The target is single-stranded DNA-binding protein: MLNRIVLMGRLTRDPELRRTQSGTAVVSFSIACDRDYAAQGAERETDFIDIVAWRGTAEFVEKYFGKGRMIVVGGRLQIRNWEDRDGNKRRSAEVVADSVYFGDSKRDGDGGKPKGEPTYDPTGGFSQIEGEEELPF

The starting binder is a nanobody, numbered sequentially along its chain: QVQLQESGGGLVQAGGSLRLSCAASGSTIRFELMGWYRQAPGKQRELVAVILDGIPLYADSVKGRFTISRDNAKNTVYLQMDSLRPEDTAVYYCNAQSKDEPGKQYWGQGTQVTVSS

Here is the predicted structure of the unmutated complex.
């Protein structure tokens, strides 16, 4: 069956990487996606969509993304059913990202966040180092 | 080496149309995300449209006027620009990203679009 979601939005806060007991990297974050339409006289509504990423995708998000940066996310919708402390049945929706991409240009990636190594010039002539992956900018 | 080559820019009167194309060559890398950015004089480069998995995403300023599409067999992305306005005047840059190279963005050299009133 088909379950595919593509989103573009801005992170609401800096992502924080966590690890499971087995050492697997995971990050949970939310993106703000403005709706296309607003009612007359009202401000444009914004959807806050929860994203979870695992392993290499999680490490990439934590290293290169921060609050306010635009991200393009490809993934699947996951509905998690659970019971709260009072026994009420609850449903949480989240997107499990299998891939993420930059939605903004070099300038946003280069100086927008105090996280990891900055992105480099998109003209292709950047200095290069890094552990996981190089950001060509 | 991967090369992105834009074409189709030019001078057009307000209300007119242009079609941009961008072909990726020089590698067998698959680009899941391809798209278009633009930079007007004195302004920052901004997203215009991207396409991922056949799903187009647009900046608010171009919704309803621009259409992005892609021919995966030719590794080519297109931007049909209709109802052009002087505010659309900019250098338009092709962008490509692969999930197999996280953090790496490929850029074309740009093609000028000038919309006269």
């Amino acid at each position: 069956m088909l379950n595919r979601i593509v989103l573009m939005g801005r992170l609401t806060r800096d992502p924080e990487l966590r690890r499971t007991q087995s050492g697997t990297a995971v990050v949970s974050f939310s993106i703000a996606c403005d709706r296309d339409y607003a009612a007359q006289g009202a401000e444009r509504e914004t959807d806050f969509i929860d994203i979870v990423a695992w392993r290499g995708t999680a490490e990439f998000v934590e290293k290169y993304f921060g609050k306010g940066r635009m991200i393009v996310v490809g993934g699947r919708l996951q509905i998690r059913n659970w019971e709260d402390r009072d026994g009420n049945k609850r449903r949480s929706a989240e997107v499990v990202a299998d891939s993420v991409y930059f939605g903004d240009s070099k300038r946003d990636g280069d100086g927008g966040k105090p996280k990891g190594e900055p992105t480099y010039d998109p003209t292709g002539g950047f200095s290069q180092i890094e552990g996981e992956e190089e950001l060509p900018f | 080496q991967v090369q992105l080559q834009e074409s189709g820019g030019g001078l057009v009167q307000a209300g007119g149309s242009l079609r941009l194309s961008c072909a990726a060559s020089g590698s067998t890398i698959r680009f899941e995300l391809m798209g278009w950015y633009r930079q007007a004089p004195g302004k920052q480069r901004e997203l215009v449209a991207v396409i991922l998995d056949g799903i187009p995403l647009y900046a608010d300023s171009v919704k309803g006027r621009f259409t992005i599409s892609r021919d995966n067999a030719k590794n080519t992305v297109y931007l049909q620009m209709d109802s052009l306005r002087p505010e659309d005047t900019a250098v338009y840059y092709c962008n490509a990203q692969s999930k197999d190279e996280p953090g790496k963005q490929y850029w074309g050299q740009g093609t000028q679009v000038t919309v006269s009133s």

All structures and binding effects here come from prediction, and none has been measured.

## D53E/L57F

Problem: Predict the effect of D53E/L57F, both in the binder's CDR2, on complex formation.

Solution: Complex formation is predicted to be favoured, and this candidate becomes the incumbent. The longer E53 keeps the salt bridge to target R4. L57 touched target V6 and M8, whereas F57 rests on M8 in a shifted pose that also brings binder V50 against M8. An aromatic ring may suit that hydrophobic strand, but neither substitution can be credited separately.

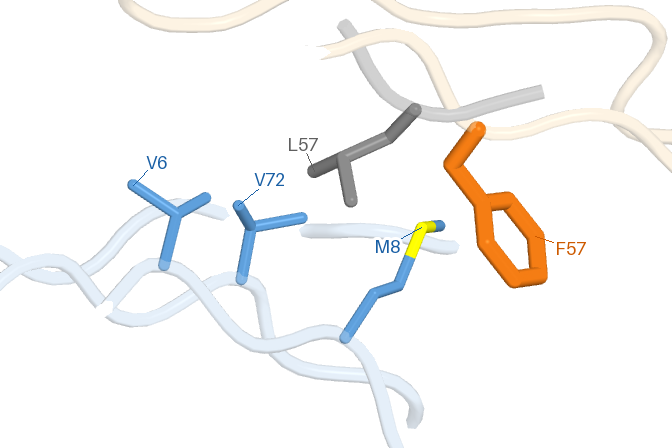
L57F beside target V6, M8 and V72, with the old side chain gray, the new one orange and target residues blue. Dashes in these pictures mark polar contacts in a single prediction; the description keeps to bonds found in a majority of the models.

## E53D/Q97A

Problem: Would the incumbent lose grip with E53D in CDR2 and Q97A in CDR3?

Solution: Yes, its predicted grip loosens greatly, and no reliable pose emerges. Binder Q97 had lain against target Y101 and F102 and hydrogen-bonded to the F102 backbone, a bond alanine's side chain cannot make. Since D53 reached target R4 in the starting design, Q97A is the likelier cause.

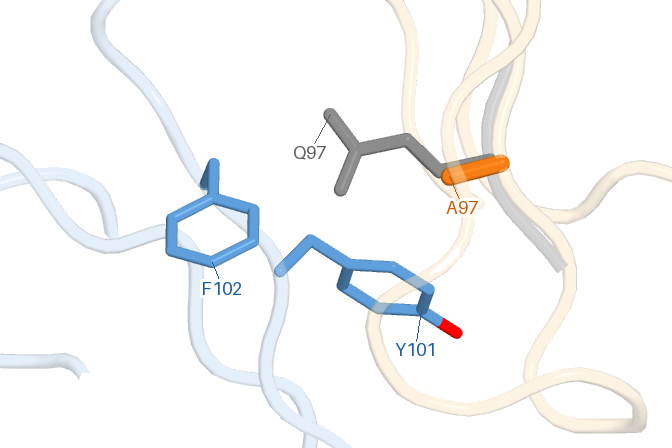
Q97A, overlaid on the earlier pose, with target Y101 and F102.

## E101R/Q105M

Problem: Is E101R/Q105M, in CDR3, a favourable change?

Solution: Yes, it is predicted to be favourable, giving a new incumbent. Binder position 101 has no stable contact before or after. M105, like Q105, lies against target F102, and its flexible, nonpolar side chain plausibly suits the ring better than an amide does. The charge reversal may also contribute, as may a shift in pose that parts binder V50 from target M8.

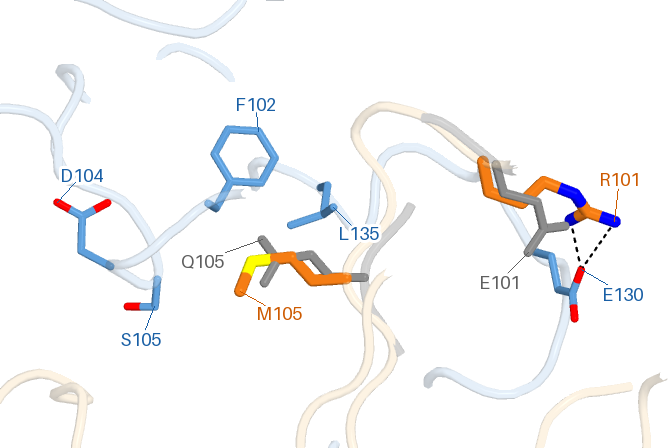
Q105M and E101R near target F102, D104 and E130, with the old binder overlaid on the new pose.

## L33W/Y106H

Problem: How do L33W in CDR1 and Y106H in CDR3 affect complex formation?

Solution: It is predicted to be strongly disfavoured. W33 touches target V72 and Y101 just as leucine did, and binder position 106 makes no lasting contact either way. However, binder Y37, I55 and F57 lose their packing against target G103, V6 and L7, respectively. The bulky indole may prise the surfaces apart, though Y106H could share the blame.

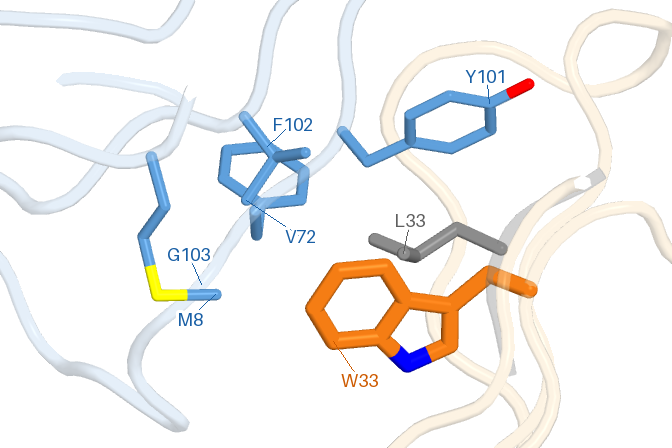
L33W among target M8, V72 and Y101.

## F31I/I55V

Problem: Would F31I in CDR1 and I55V in CDR2 loosen the binder's grip?

Solution: No, the predicted grip is about the same, and the incumbent stays. Neither residue at binder position 31 holds a contact. V55, one carbon smaller, still meets target V6, while binder L52 and E53 pick up target V72 and V6. Valine appears sufficient for this hydrophobic contact.

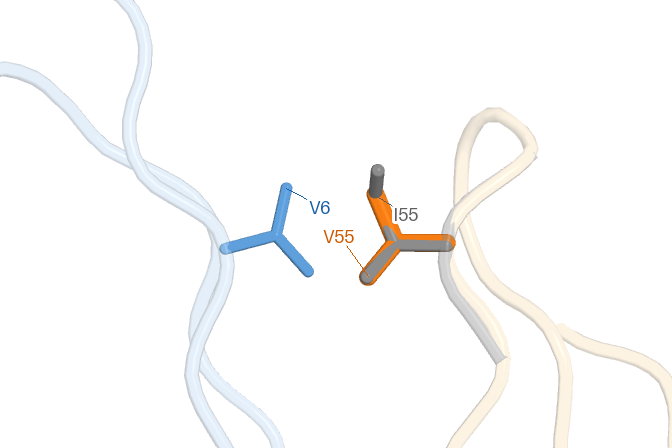
I55V at target V6, with the old binder overlaid on the new pose.

## P56A/K104V

Problem: Do P56A in CDR2 and K104V in CDR3 help binding?

Solution: The pair is predicted to be neutral and is not kept. Binder position 56 has no consistent partner before or after. K104 lay against target E130, and V104 meets target S127 instead, suggesting that a positive charge near the target's acidic tail is dispensable here.

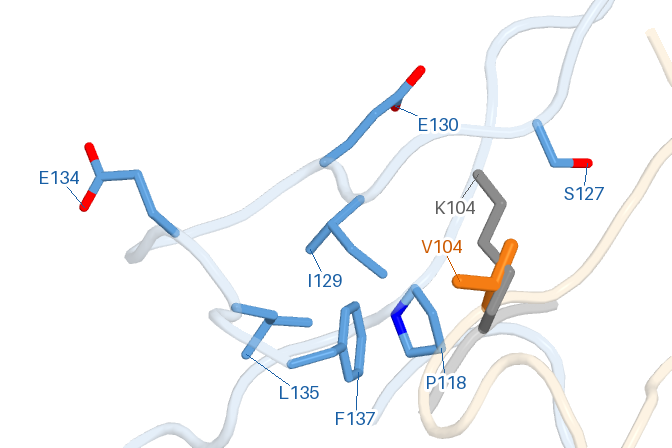
K104V with target residues including S127 and E130.

## D100A/K104V

Problem: Predict what D100A/K104V, in CDR3, does to complex formation.

Solution: It is predicted to be essentially unaffected. Binder position 100 forms no stable contact as aspartate or alanine. V104 now trades target E130 for Y120, and binder R45 loses a backbone hydrogen bond to target S105. That the same valine finds different partners suggests the tail offers no fixed pocket.

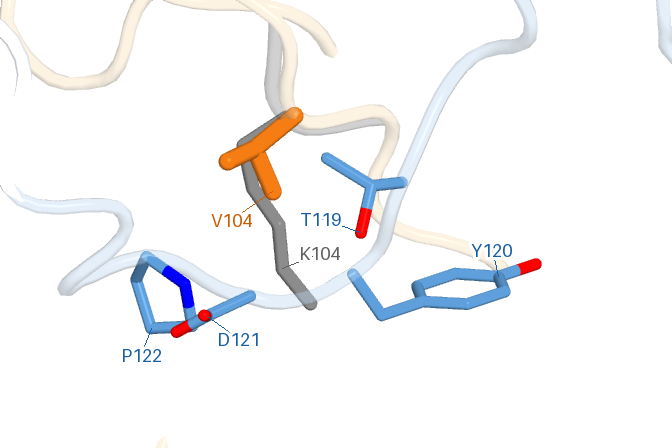
K104V near target T119 to P122, with the old binder overlaid on the new pose.

## I55W/P102Y

Problem: Would the binder lose grip with I55W in CDR2 and P102Y in CDR3?

Solution: No, its modelled grip barely changes. W55 keeps the contact with target V6. Binder P102 touched only F60, on a target helix; tyrosine adds packing and hydrogen bonds with target T57 and the V100 backbone. Meanwhile, framework Y37 loses its hydrogen bond and packing with target G103, which may cancel those gains.

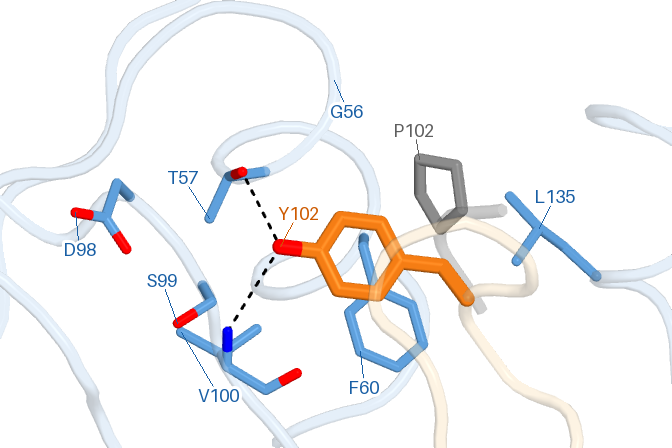
P102Y among target T57, F60 and V100.

## E32R/L52I

Problem: Are E32R in CDR1 and L52I in CDR2 favourable together?

Solution: No, they are predicted to be unfavourable. Binder R32 lies against target Y101 as glutamate did. I52 also keeps Y101, but exchanges target V6 for V72. Either the reversed charge or isoleucine's branching near the backbone could fit less well, and the contacts do not settle which.

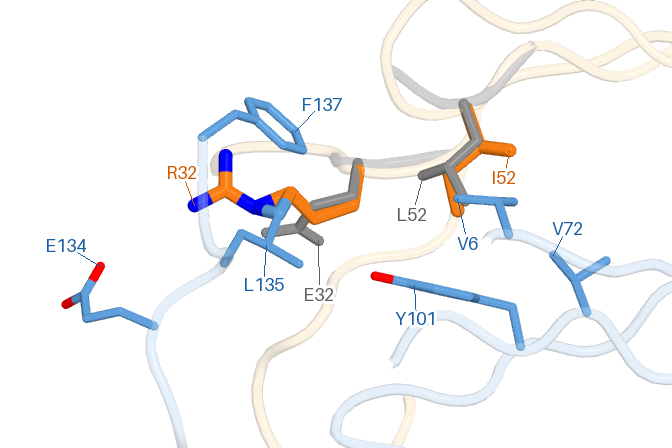
L52I and E32R near target V6, V72 and Y101, with the old binder overlaid on the new pose.

## R101K/G103D

Problem: What does R101K/G103D, in CDR3, do to complex formation?

Solution: The prediction is little change. Binder position 101 stays positive and without a regular partner. Binder G103 only grazed target F60, Y64 and F102, whereas aspartate settles against Y64. Possibly offsetting this, framework Y37 loses its packing on target G103, and framework R45 its backbone hydrogen bond to target S105.

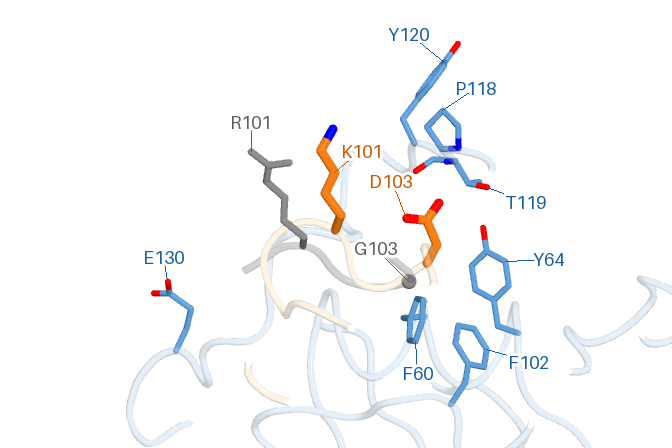
G103D and R101K with target F60, Y64 and F102.

## E32D/F57L

Problem: Would E32D in CDR1 and F57L in CDR2 weaken the grip?

Solution: No, the computed grip stays roughly level. Binder D32 keeps the charge and the packing on target Y101, and adds a hydrogen bond to it. The incumbent's F57 spans target V6, L7 and M8, but leucine reaches only M8. A gain and a loss may balance, or both may matter little.

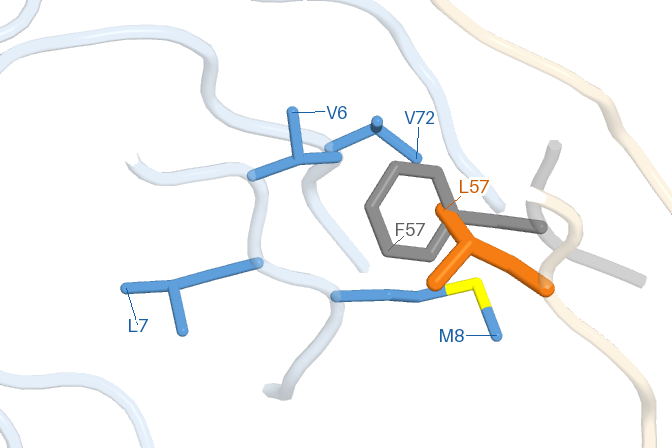
F57L beside target V6, L7, M8 and V72.

## E32L/G103Y

Problem: Do E32L in CDR1 and G103Y in CDR3 benefit binding?

Solution: No, the predicted effect is harmful. Binder L32 still touches target Y101 but has no polar group. Binder Y103 presses on target F60, F102 and P118, far beyond glycine's glancing contact, yet binder P102 loses target F60 and framework W107 loses target S105. The ring may displace its neighbours, and the missing acid may also count.

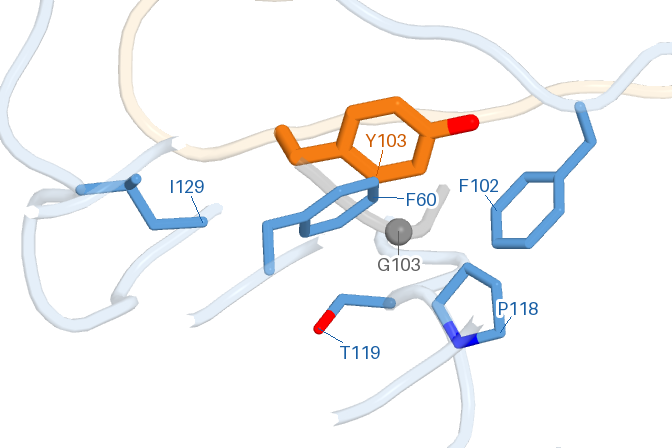
G103Y near target F60, F102 and P118, with the old binder overlaid on the new pose.

## Q97M/K104R

Problem: Predict how Q97M/K104R, in CDR3, affects complex formation.

Solution: Complex formation is predicted to suffer greatly. Binder M97 preserves the packing on target Y101 and F102 but loses the hydrogen bond to the F102 backbone. R104 leaves target E130 and merely brushes G124, G125 and Q128. Because position 104 tolerated valine, the lost bond is the more plausible explanation: similar bulk seems unable to replace the amide.

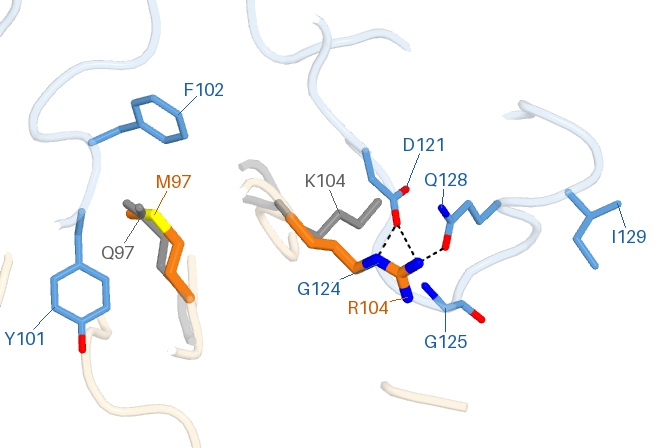
K104R and Q97M with target Y101, F102, G124, G125 and Q128.

## E32I/Q97I

Problem: Would the binder lose grip with E32I in CDR1 and Q97I in CDR3?

Solution: Yes, the predicted loss is large, with no dependable pose. Both original residues lay against target Y101. The isoleucines strip polar groups from both sites, including the amide that bonded to the backbone of target F102. Hydrophobicity alone appears insufficient here.

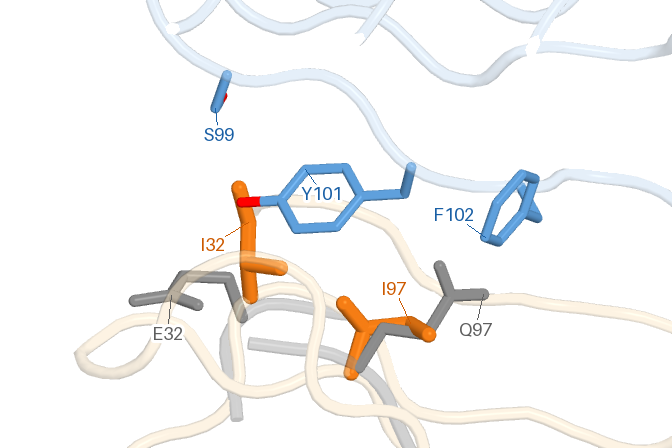
Q97I and E32I, overlaid on the earlier pose, near target S99, Y101 and F102.

## Q97A/M105Q

Problem: Is Q97A/M105Q, in CDR3, a favourable change?

Solution: No, it is predicted to be very unfavourable. Binder A97 retains target Y101 but loses both packing and hydrogen bond with F102. Binder Q105 still touches target F102, as methionine did. The starting design also had Q105, so the truncation at 97 probably accounts for much of the drop.

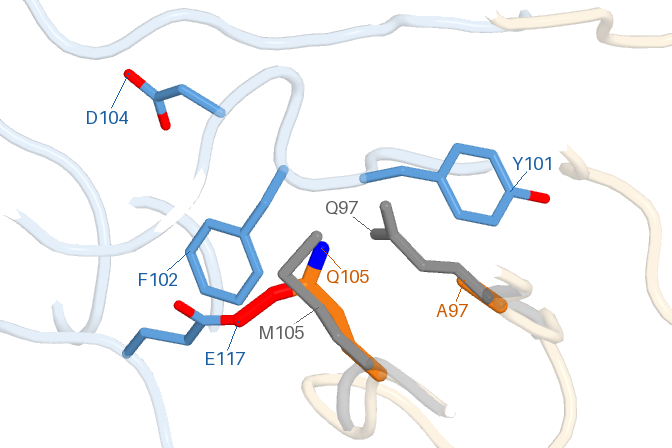
M105Q and Q97A near target Y101 and F102, with the old binder overlaid on the new pose.

## L52I/Q97G

Problem: How do L52I in CDR2 and Q97G in CDR3 affect complex formation?

Solution: It is predicted to be heavily disfavoured, and no trustworthy pose results. Glycine removes the whole side chain that engaged target Y101 and F102, while L52I reshapes a contact with target V6 and Y101. A pose survived L52I earlier, which points towards Q97G.

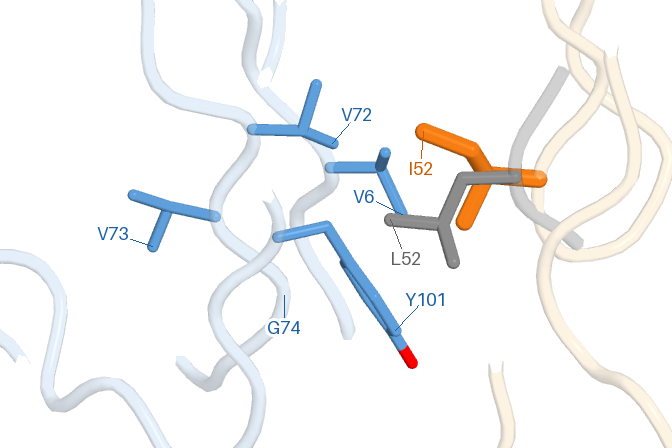
L52I among target V6, V72 and Y101.

## Q97W/Y106K

Problem: Would Q97W/Y106K, in CDR3, loosen the grip?

Solution: Yes, the predicted grip is far weaker, and the complex cannot be modelled with confidence. Binder Y106 had no stable target contact to lose, although it might support its own loop. Tryptophan is probably too large to reproduce glutamine's fit against target Y101 and the F102 backbone.

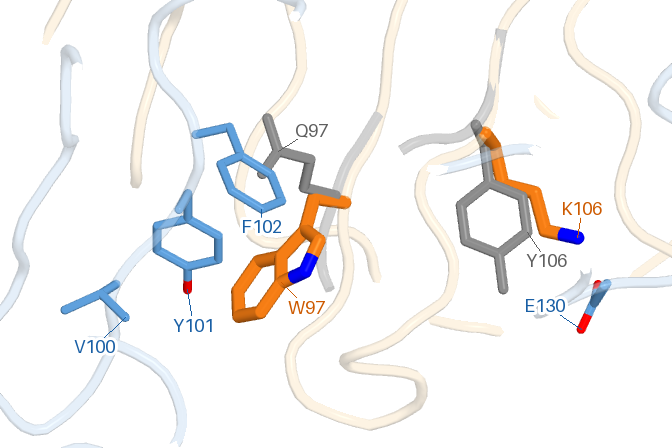
Q97W and Y106K, overlaid on the earlier pose, near target V100, Y101 and F102.

## What the target wants

The best design is the standing incumbent, D53E/L57F/E101R/Q105M, which has a confidently modelled interface and is predicted to bind better than the start: QVQLQESGGGLVQAGGSLRLSCAASGSTIRFELMGWYRQAPGKQRELVAVILEGIPFYADSVKGRFTISRDNAKNTVYLQMDSLRPEDTAVYYCNAQSKDRPGKMYWGQGTQVTVSS

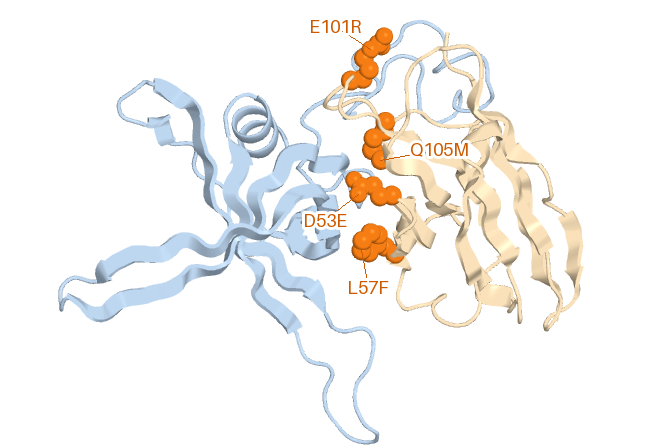
The final complex, with the target pale blue, the binder pale orange and side chains that differ from the start as orange spheres.

Above all, the predictions favour glutamine at binder position 97, packed against target Y101 and F102 and hydrogen-bonded to the F102 backbone. Every candidate replacing it fares far worse, although each also carries another substitution.

Around it, they favour moderately sized nonpolar side chains: binder L33 on target V72 and Y101, L52 on V6 and Y101, and M105 on F102. The target's V6 to M8 strand takes hydrophobic residues with more latitude, accepting isoleucine, valine or tryptophan at binder 55, and phenylalanine or, alongside E32D, leucine at 57. Acids are favoured at binder 53, opposite target R4, and apparently at 32. The unchanged framework contributes too, with Y37 and R45 along target G103 to S105, and D60 and K63 salt-bridged to target R44 and D36.

The predictions argue against replacing Q97 and, less certainly, against tryptophan at binder 33, isoleucine at 52 and tyrosine at 103. Extra contacts with the target's F60 helix or tail bring no predicted gain in candidates that lose existing ones.